# Side-chain changes in a nanobody designed against a Hymenobacter GAF domain-containing protein

The target was a GAF domain-containing protein from Hymenobacter.

Target sequence: MASSPAHPSPRPDLPTFRHVLQHQGVHAALGYLNQGTTHRYTGVFRFDGQHSRNLVLFDRYDARVRHGQAVPLVEAFCSLVGSQRESLQILNAFTDPLAQQVDTLVVSYCGVVIYDTQGQLYGTLCHYDFDLCQQIPLNLQLLEVAAPLLYETLQRAAM

Starting nanobody, numbered sequentially along the chain: QVQLVESGGGPVEAGGSLRLSCAASGRTFSGNIVAWFRQAPGKEREFLSVLLGGGRIASIADSVKGRFTMSRDPAKITVYLQMNGLKPEDTAVYYCAANNPVFVDDLEDPDDYDDWGQGTQVTVSS

This is the structural model for those sequences.
Amino acid sequence: MASSPAHPSPRPDLPTFRHVLQHQGVHAALGYLNQGTTHRYTGVFRFDGQHSRNLVLFDRYDARVRHGQAVPLVEAFCSLVGSQRESLQILNAFTDPLAQQVDTLVVSYCGVVIYDTQGQLYGTLCHYDFDLCQQIPLNLQLLEVAAPLLYETLQRAAM
Amino acid sequence: QVQLVESGGGPVEAGGSLRLSCAASGRTFSGNIVAWFRQAPGKEREFLSVLLGGGRIASIADSVKGRFTMSRDPAKITVYLQMNGLKPEDTAVYYCAANNPVFVDDLEDPDDYDDWGQGTQVTVSS
């Protein structure tokens, strides 16, 4: 008999995301979301009126990373999500017409808007990479429902 | 932090070729941006080329375009600088440098790279 077949990792789900967020915090919760994609990074960015500033970053290659400082490399896509108030998915920035209109080194991106409790733009939640990622179904709906939970947690920590 | 080690330097006749290696340990190197710089005596450090974690060359200096190229091995733990058509003016100490891409703002600015090798001497005789 061959060895036991490899089991696919369970896809992230909302109940588990909520549990991780509540008990382990934002960085661990971003790491949990990152399990559902092949992108290297998952991040939360805040729109401060002129820039998208990284609040928390998960790097699957180095979980000690908690915050990125290379704003121009990813800011263009996060600013597009915020200005359009629509989710954005770029599978390959080298061939996507929308991505060719911005100056970025990011190659693979998906992101959703984070709104405050009054429905105003707060920021973005995204996965991104500087390389092509394996094409697997991405659960944007999970990101959309996770975003308000992240907002609530971030506001509580700021108090 | 990643410890970087350059190798492959040495004397070579003009028109010759050398391949420099930059090796590092650690899980973060395979995804990092890696750049080559050189410094001749009495001159400022000169940017040569930069390779993104996926193997794309994102920039190359005009002074070496067509003669120098970067590559990465399949295991992504060694980065190479292939140097062809070497000239006496290529004589310098050659350095590799690296960083996590989220910390790099200007790909050609040496101040944006946190990890550096000790350098390897290339000497091109006429």

All structures and binding outcomes described here were computational predictions, and none was measured experimentally.

## 1. V102M and F103Q

In the model, the CDR3 changes V102M and F103Q appeared to leave the binder no better or worse at binding. V102 had rested against target Y41, L57 and Y128, with a backbone hydrogen bond to Q69. The longer methionine kept these contacts and also reached target G68 and F130. Q103 exchanged the phenylalanine's contact with target V65 for a hydrogen bond to the H67 backbone, while binder L107 lost contact with target L105. Gains and losses may have cancelled, and the starting design remained the parent sequence.

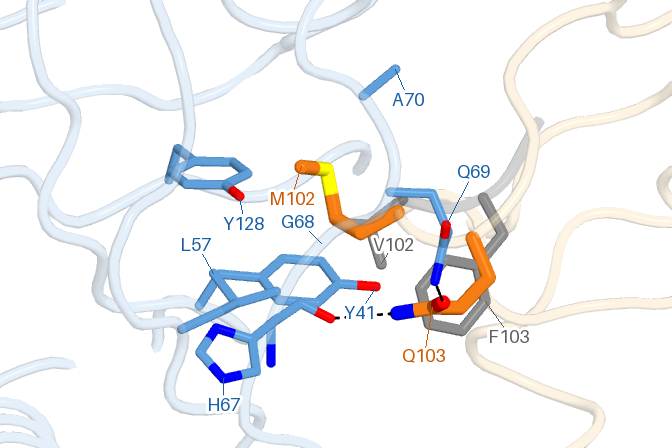
V102M and F103Q, with old side chains in gray, new ones in orange and target residues, including Y41, L57, H67 and Y128, in blue. Throughout, dashed lines are the polar contacts of just the one model drawn; the discussion ignores those that don't recur across predictions.

## 2. S30D and V104I

The variant carrying S30D in CDR1 and V104I in CDR3 was expected to bind about as tightly as the parent sequence. S30 had only grazed target Y61, and the aspartate grazed both Y61 and R40 without forming a salt bridge. Enlarging V104 added a faint contact with target A70 to an equally faint one with L73. Both positions seemed peripheral, and neither change was kept.

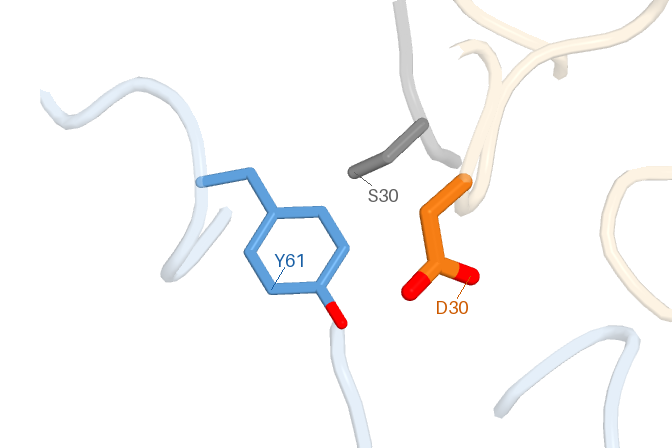
S30D beside target Y61.

## 3. G31A and V102N

The variant with G31A and V102N showed reduced predicted binding. In CDR1, A31 lay against target Y61 but lacked the glycine's backbone hydrogen bond to R40. N102 still met target Y41, L57 and Y128 and hydrogen-bonded to Y128, but the backbone bond to Q69 was gone. Binder F103 gained contact with target G68. The two lost bonds, or the placement of a polar amide among largely nonpolar surfaces, could have accounted for the decline. The variant was discarded.

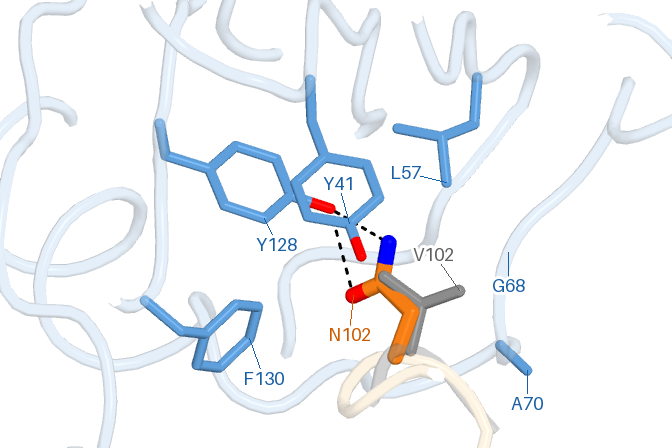
V102N among target Y41, L57, Y128 and F130.

## 4. V102P and F103S

With V102P and F103S, predicted affinity fell sharply, and the binder could not be placed reliably on the target. Proline lacks a backbone amide hydrogen and restricts loop geometry, which may have prevented pairing with target Q69. Serine removed the ring that had covered target V65. Either change could have been responsible, and the parent sequence stood.

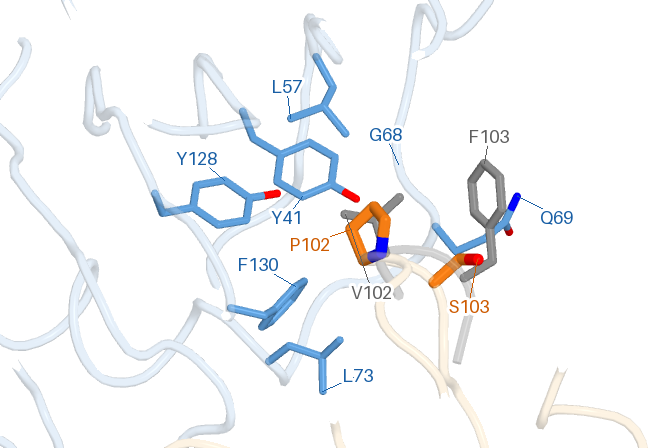
V102P and F103S near target Y41, L57, Q69 and Y128.

## 5. S30V and N100E

In the model, S30V with N100E left the binder much worse at binding, with no dependable arrangement of the complex. S30 had made little contact, whereas N100 in CDR3 had hydrogen-bonded to target Y41 and D59. Glutamate is longer, loses the amide's hydrogen-bond donor and would bring a negative charge towards D59. This was a plausible cause, although S30V could not be excluded. Both changes were dropped.

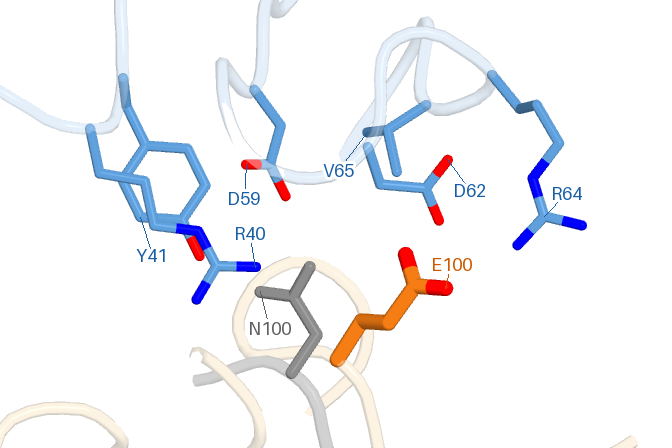
N100E with target R40, Y41, D59 and D62.

## 6. N32Q and P101F

The N32Q and P101F variant was expected to bind far more weakly than the parent sequence, and its position on the target was uncertain. N32 in CDR1 had merely brushed target R40, while P101 had sat against target F130. Phenylalanine is bulkier than proline and frees the backbone, so it may have crowded the site or loosened CDR3. The contribution of N32Q was unknown, and neither change was retained.

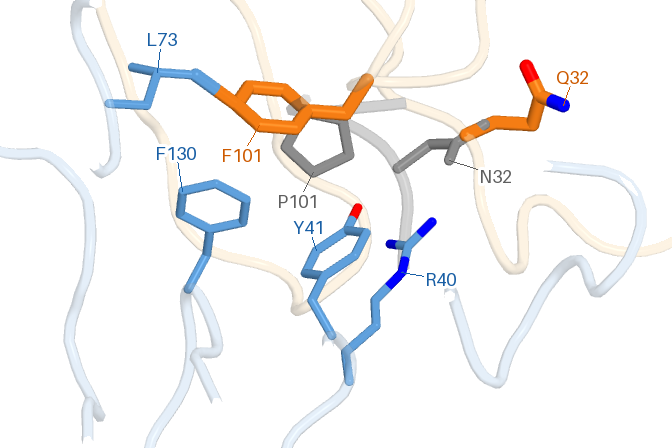
P101F and N32Q near target R40, Y41 and F130.

## 7. G31I and N100P

The variant combining G31I and N100P showed greatly reduced predicted binding and had no well-defined binding mode. A branched side chain at position 31 may have disturbed the backbone bond to target R40. Proline could not supply the asparagine's side-chain bonds to target Y41 and D59. With two polar contact sites altered together, the loss could not be assigned, and the parent sequence was kept.

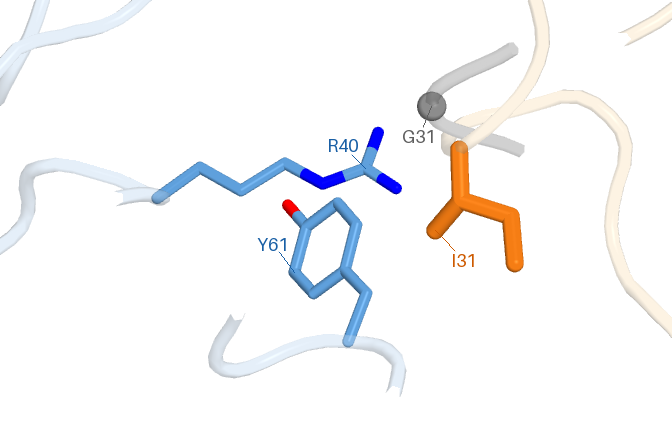
G31I beside target R40 and Y61, with the variant laid onto the parent's pose.

## 8. N100P and V102I

When N100P was paired with V102I, modelled affinity again dropped steeply and no reliable complex emerged. The glycine at position 31 was intact, and isoleucine added just one carbon to the valine facing target Y41, L57 and Y128. Loss of the N100 amide was thus a reasonable suspect, though a poor isoleucine fit remained possible. The pair was not carried forward.

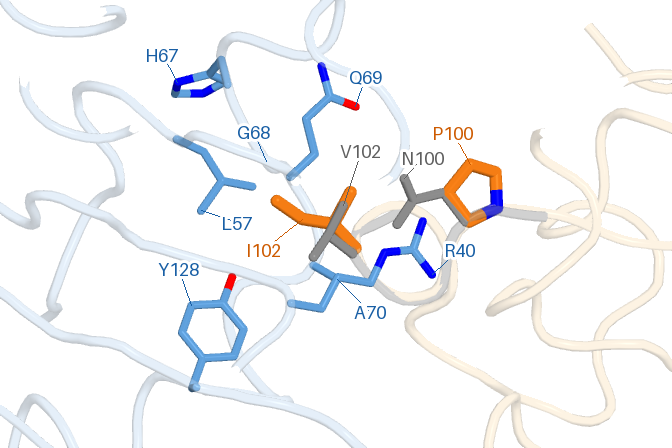
V102I and N100P near target R40, L57, Q69 and Y128, with the variant superimposed on the parent's pose.

## 9. F29L and S30D

In the model, the CDR1 changes F29L and S30D appeared to leave the binder better at binding. Neither residue at position 29 made a consistent target contact, and D30, like the serine, only skimmed target Y61. Elsewhere, binder F103 gained contact with target G68. The contacts at the changed positions did not explain the gain, which may have reflected a small shift in the loops. S30D had earlier been neutral alongside V104I, but neither change was tested alone. This variant became the parent sequence.

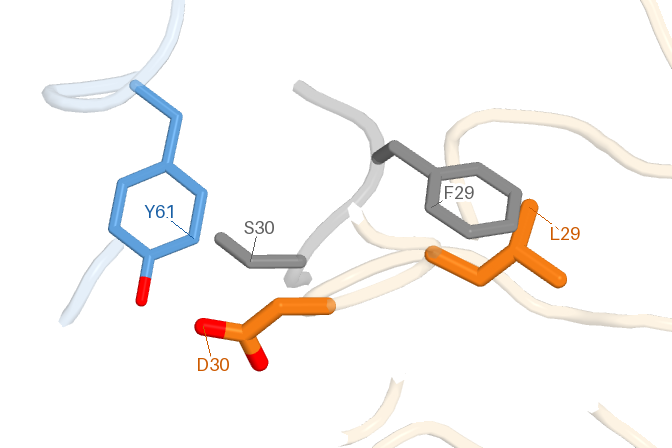
S30D and F29L with target Y61.

## 10. N100W and L107Y

The N100W and L107Y variant was expected to bind much more weakly than the new parent sequence, and it could not be positioned with confidence. A large indole replaced the compact amide that had bonded to target Y41 and D59, probably fitting that polar site poorly. Tyrosine also added bulk and a hydroxyl where L107, in CDR3, had made a hydrophobic contact with target L105. Both changes were set aside.

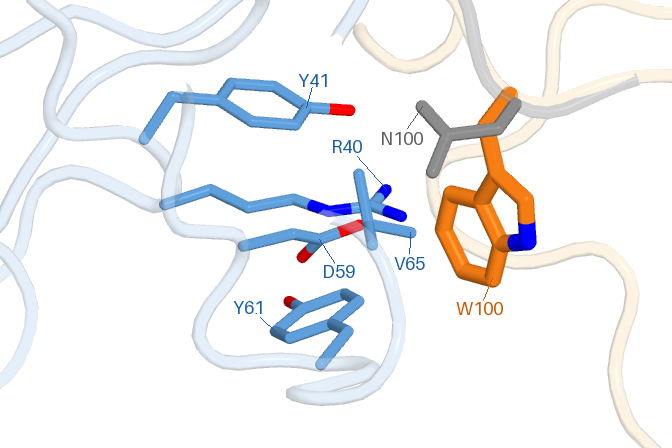
N100W near target R40, Y41 and D59, with the variant overlaid on the parent's pose.

## 11. V102I and F103S

The variant with V102I and F103S showed a large reduction in predicted binding, with no trustworthy placement. In this parent sequence, V102 contacted target Y41, L57 and G68, F103 covered target V65 and G68, and both made backbone hydrogen bonds to Q69. Serine offered little surface to replace the ring, and isoleucine may have fitted awkwardly. Since glutamine had been tolerated at 103 alongside M102, aromaticity itself seemed dispensable. The parent sequence was unchanged.

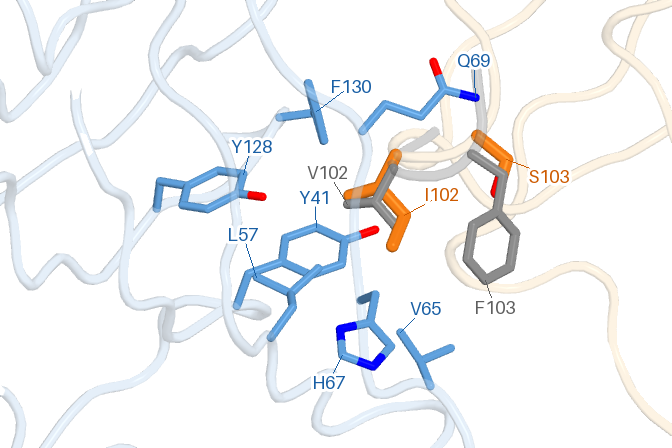
V102I and F103S among target Y41, L57, V65 and Q69.

## 12. V102Y and V104R

With V102Y and V104R, computed affinity decreased greatly and the binding mode was unresolved. A rigid tyrosine ring may not have fitted between target Y41 and L57, where flexible methionine had been accommodated. Arginine introduced a long, charged side chain where V104 had lightly touched target Q69 and L73. Their effects could not be separated, and neither was kept.

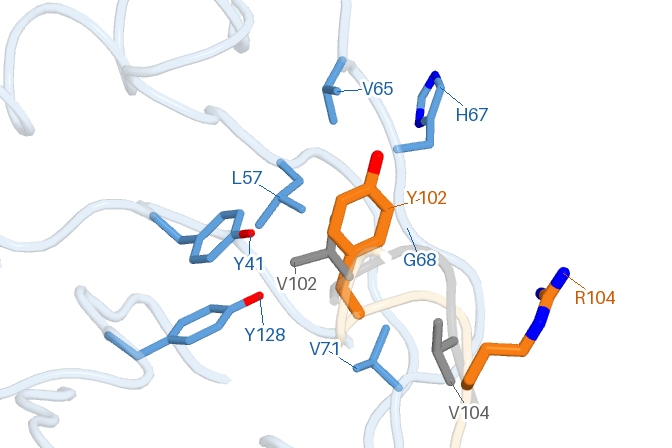
V102Y and V104R near target Y41, L57, V65 and Y128.

## 13. R56I and V102L

In the model, R56I with V102L left the binder far worse at binding and without a credible position on the target. R56, in CDR2, had lain against target F94 and L105 and hydrogen-bonded to the L105 backbone. Isoleucine lacks both the reach and the donor groups of arginine. Leucine kept position 102 hydrophobic but moved the branch point outward, possibly spoiling the fit against target Y41 and L57. The variant was discarded.

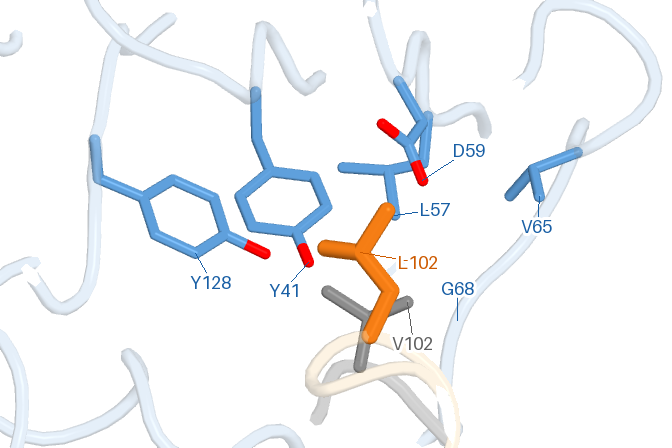
V102L among target Y41, L57 and Y128, with the variant laid onto the parent's pose.

## 14. I33A and G54A

The variant with I33A in CDR1 and G54A in CDR2 was expected to bind more tightly than the parent sequence. Position 33 had no persistent target contact before or after. G54 had only brushed target D131, whereas A54 formed a backbone hydrogen bond to it. Alanine is less flexible than glycine and may have steadied the loop in a suitable conformation, although I33A could have helped indirectly. Both changes entered the parent sequence.

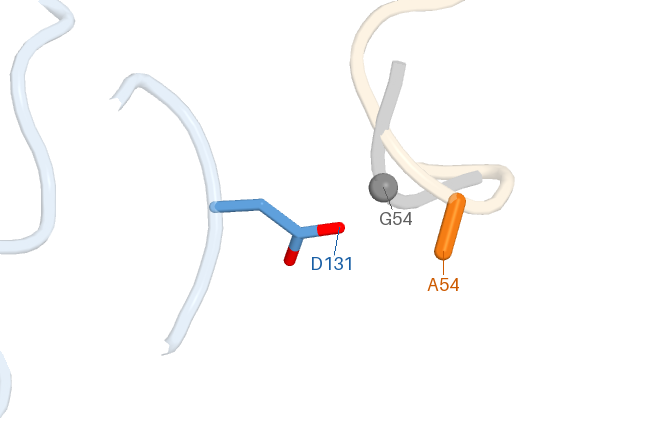
G54A beside target D131, with the previous binder laid onto the new pose.

## 15. D30Y and N32T

The variant carrying D30Y and N32T showed much poorer predicted binding. Y30 made fuller contact with target Y61 than the aspartate had, and T32, like the asparagine, only grazed target R40. These contacts did not explain the loss, and the added aromatic contact did not guarantee a better design. Neither change was retained.

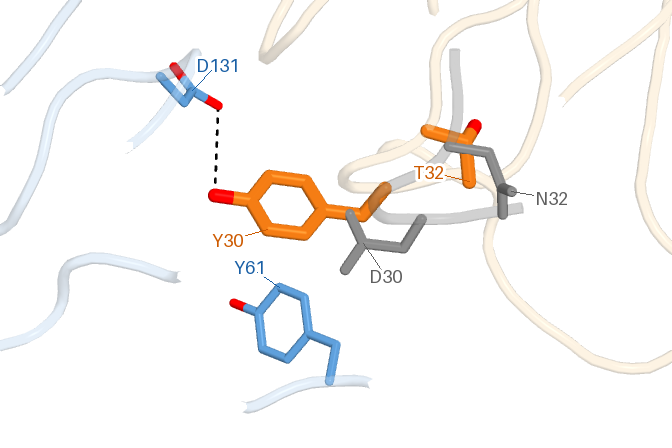
D30Y and N32T with target Y61 and D131.

## The final design and the target's preferences

The best design was variant 14, carrying F29L, S30D, I33A and G54A. It was predicted to bind far better than the starting nanobody, although confidence in its interface was only moderate.

Final sequence: QVQLVESGGGPVEAGGSLRLSCAASGRTLDGNAVAWFRQAPGKEREFLSVLLGAGRIASIADSVKGRFTMSRDPAKITVYLQMNGLKPEDTAVYYCAANNPVFVDDLEDPDDYDDWGQGTQVTVSS

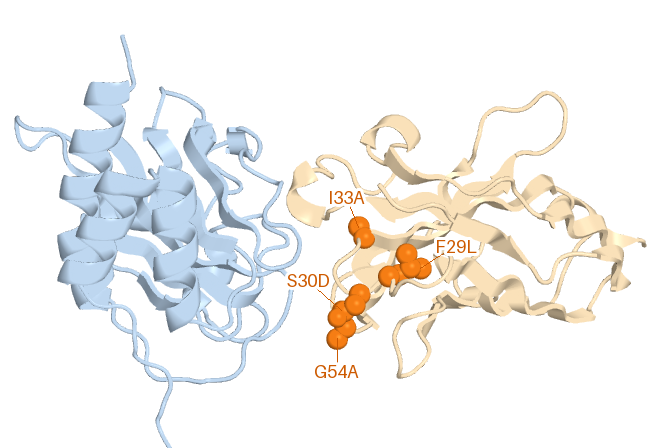
The final complex, with the target in pale blue, the binder in pale orange and side chains that differ from the start as orange spheres.

The predictions favored preserving CDR3, which carried much of the interface. They supported a compact amide at binder position 100 for target Y41 and D59, and proline at 101 against target F130. Position 102 suited valine against target Y41 and L57, position 103 phenylalanine against target V65 and Q69, and position 107 leucine against target L105. Methionine with glutamine was the only replacement tolerated at 102 and 103.

Outside CDR3, the predictions favored small residues at 31 and 54, where the backbones of glycine and alanine bonded to target R40 and D131, respectively. They also supported arginine at 56, which rested on target F94 and bonded to the L105 and F130 backbones. Both predicted gains came from modest changes in CDR1 and CDR2.

Because changes were always paired, the cautions applied to combinations. The predictions disfavored every variant that replaced G31, N32, R56, N100, P101 or L107. They also disfavored those with asparagine, proline, isoleucine, leucine or tyrosine at 102, serine at 103, arginine at 104, or valine or tyrosine at 30.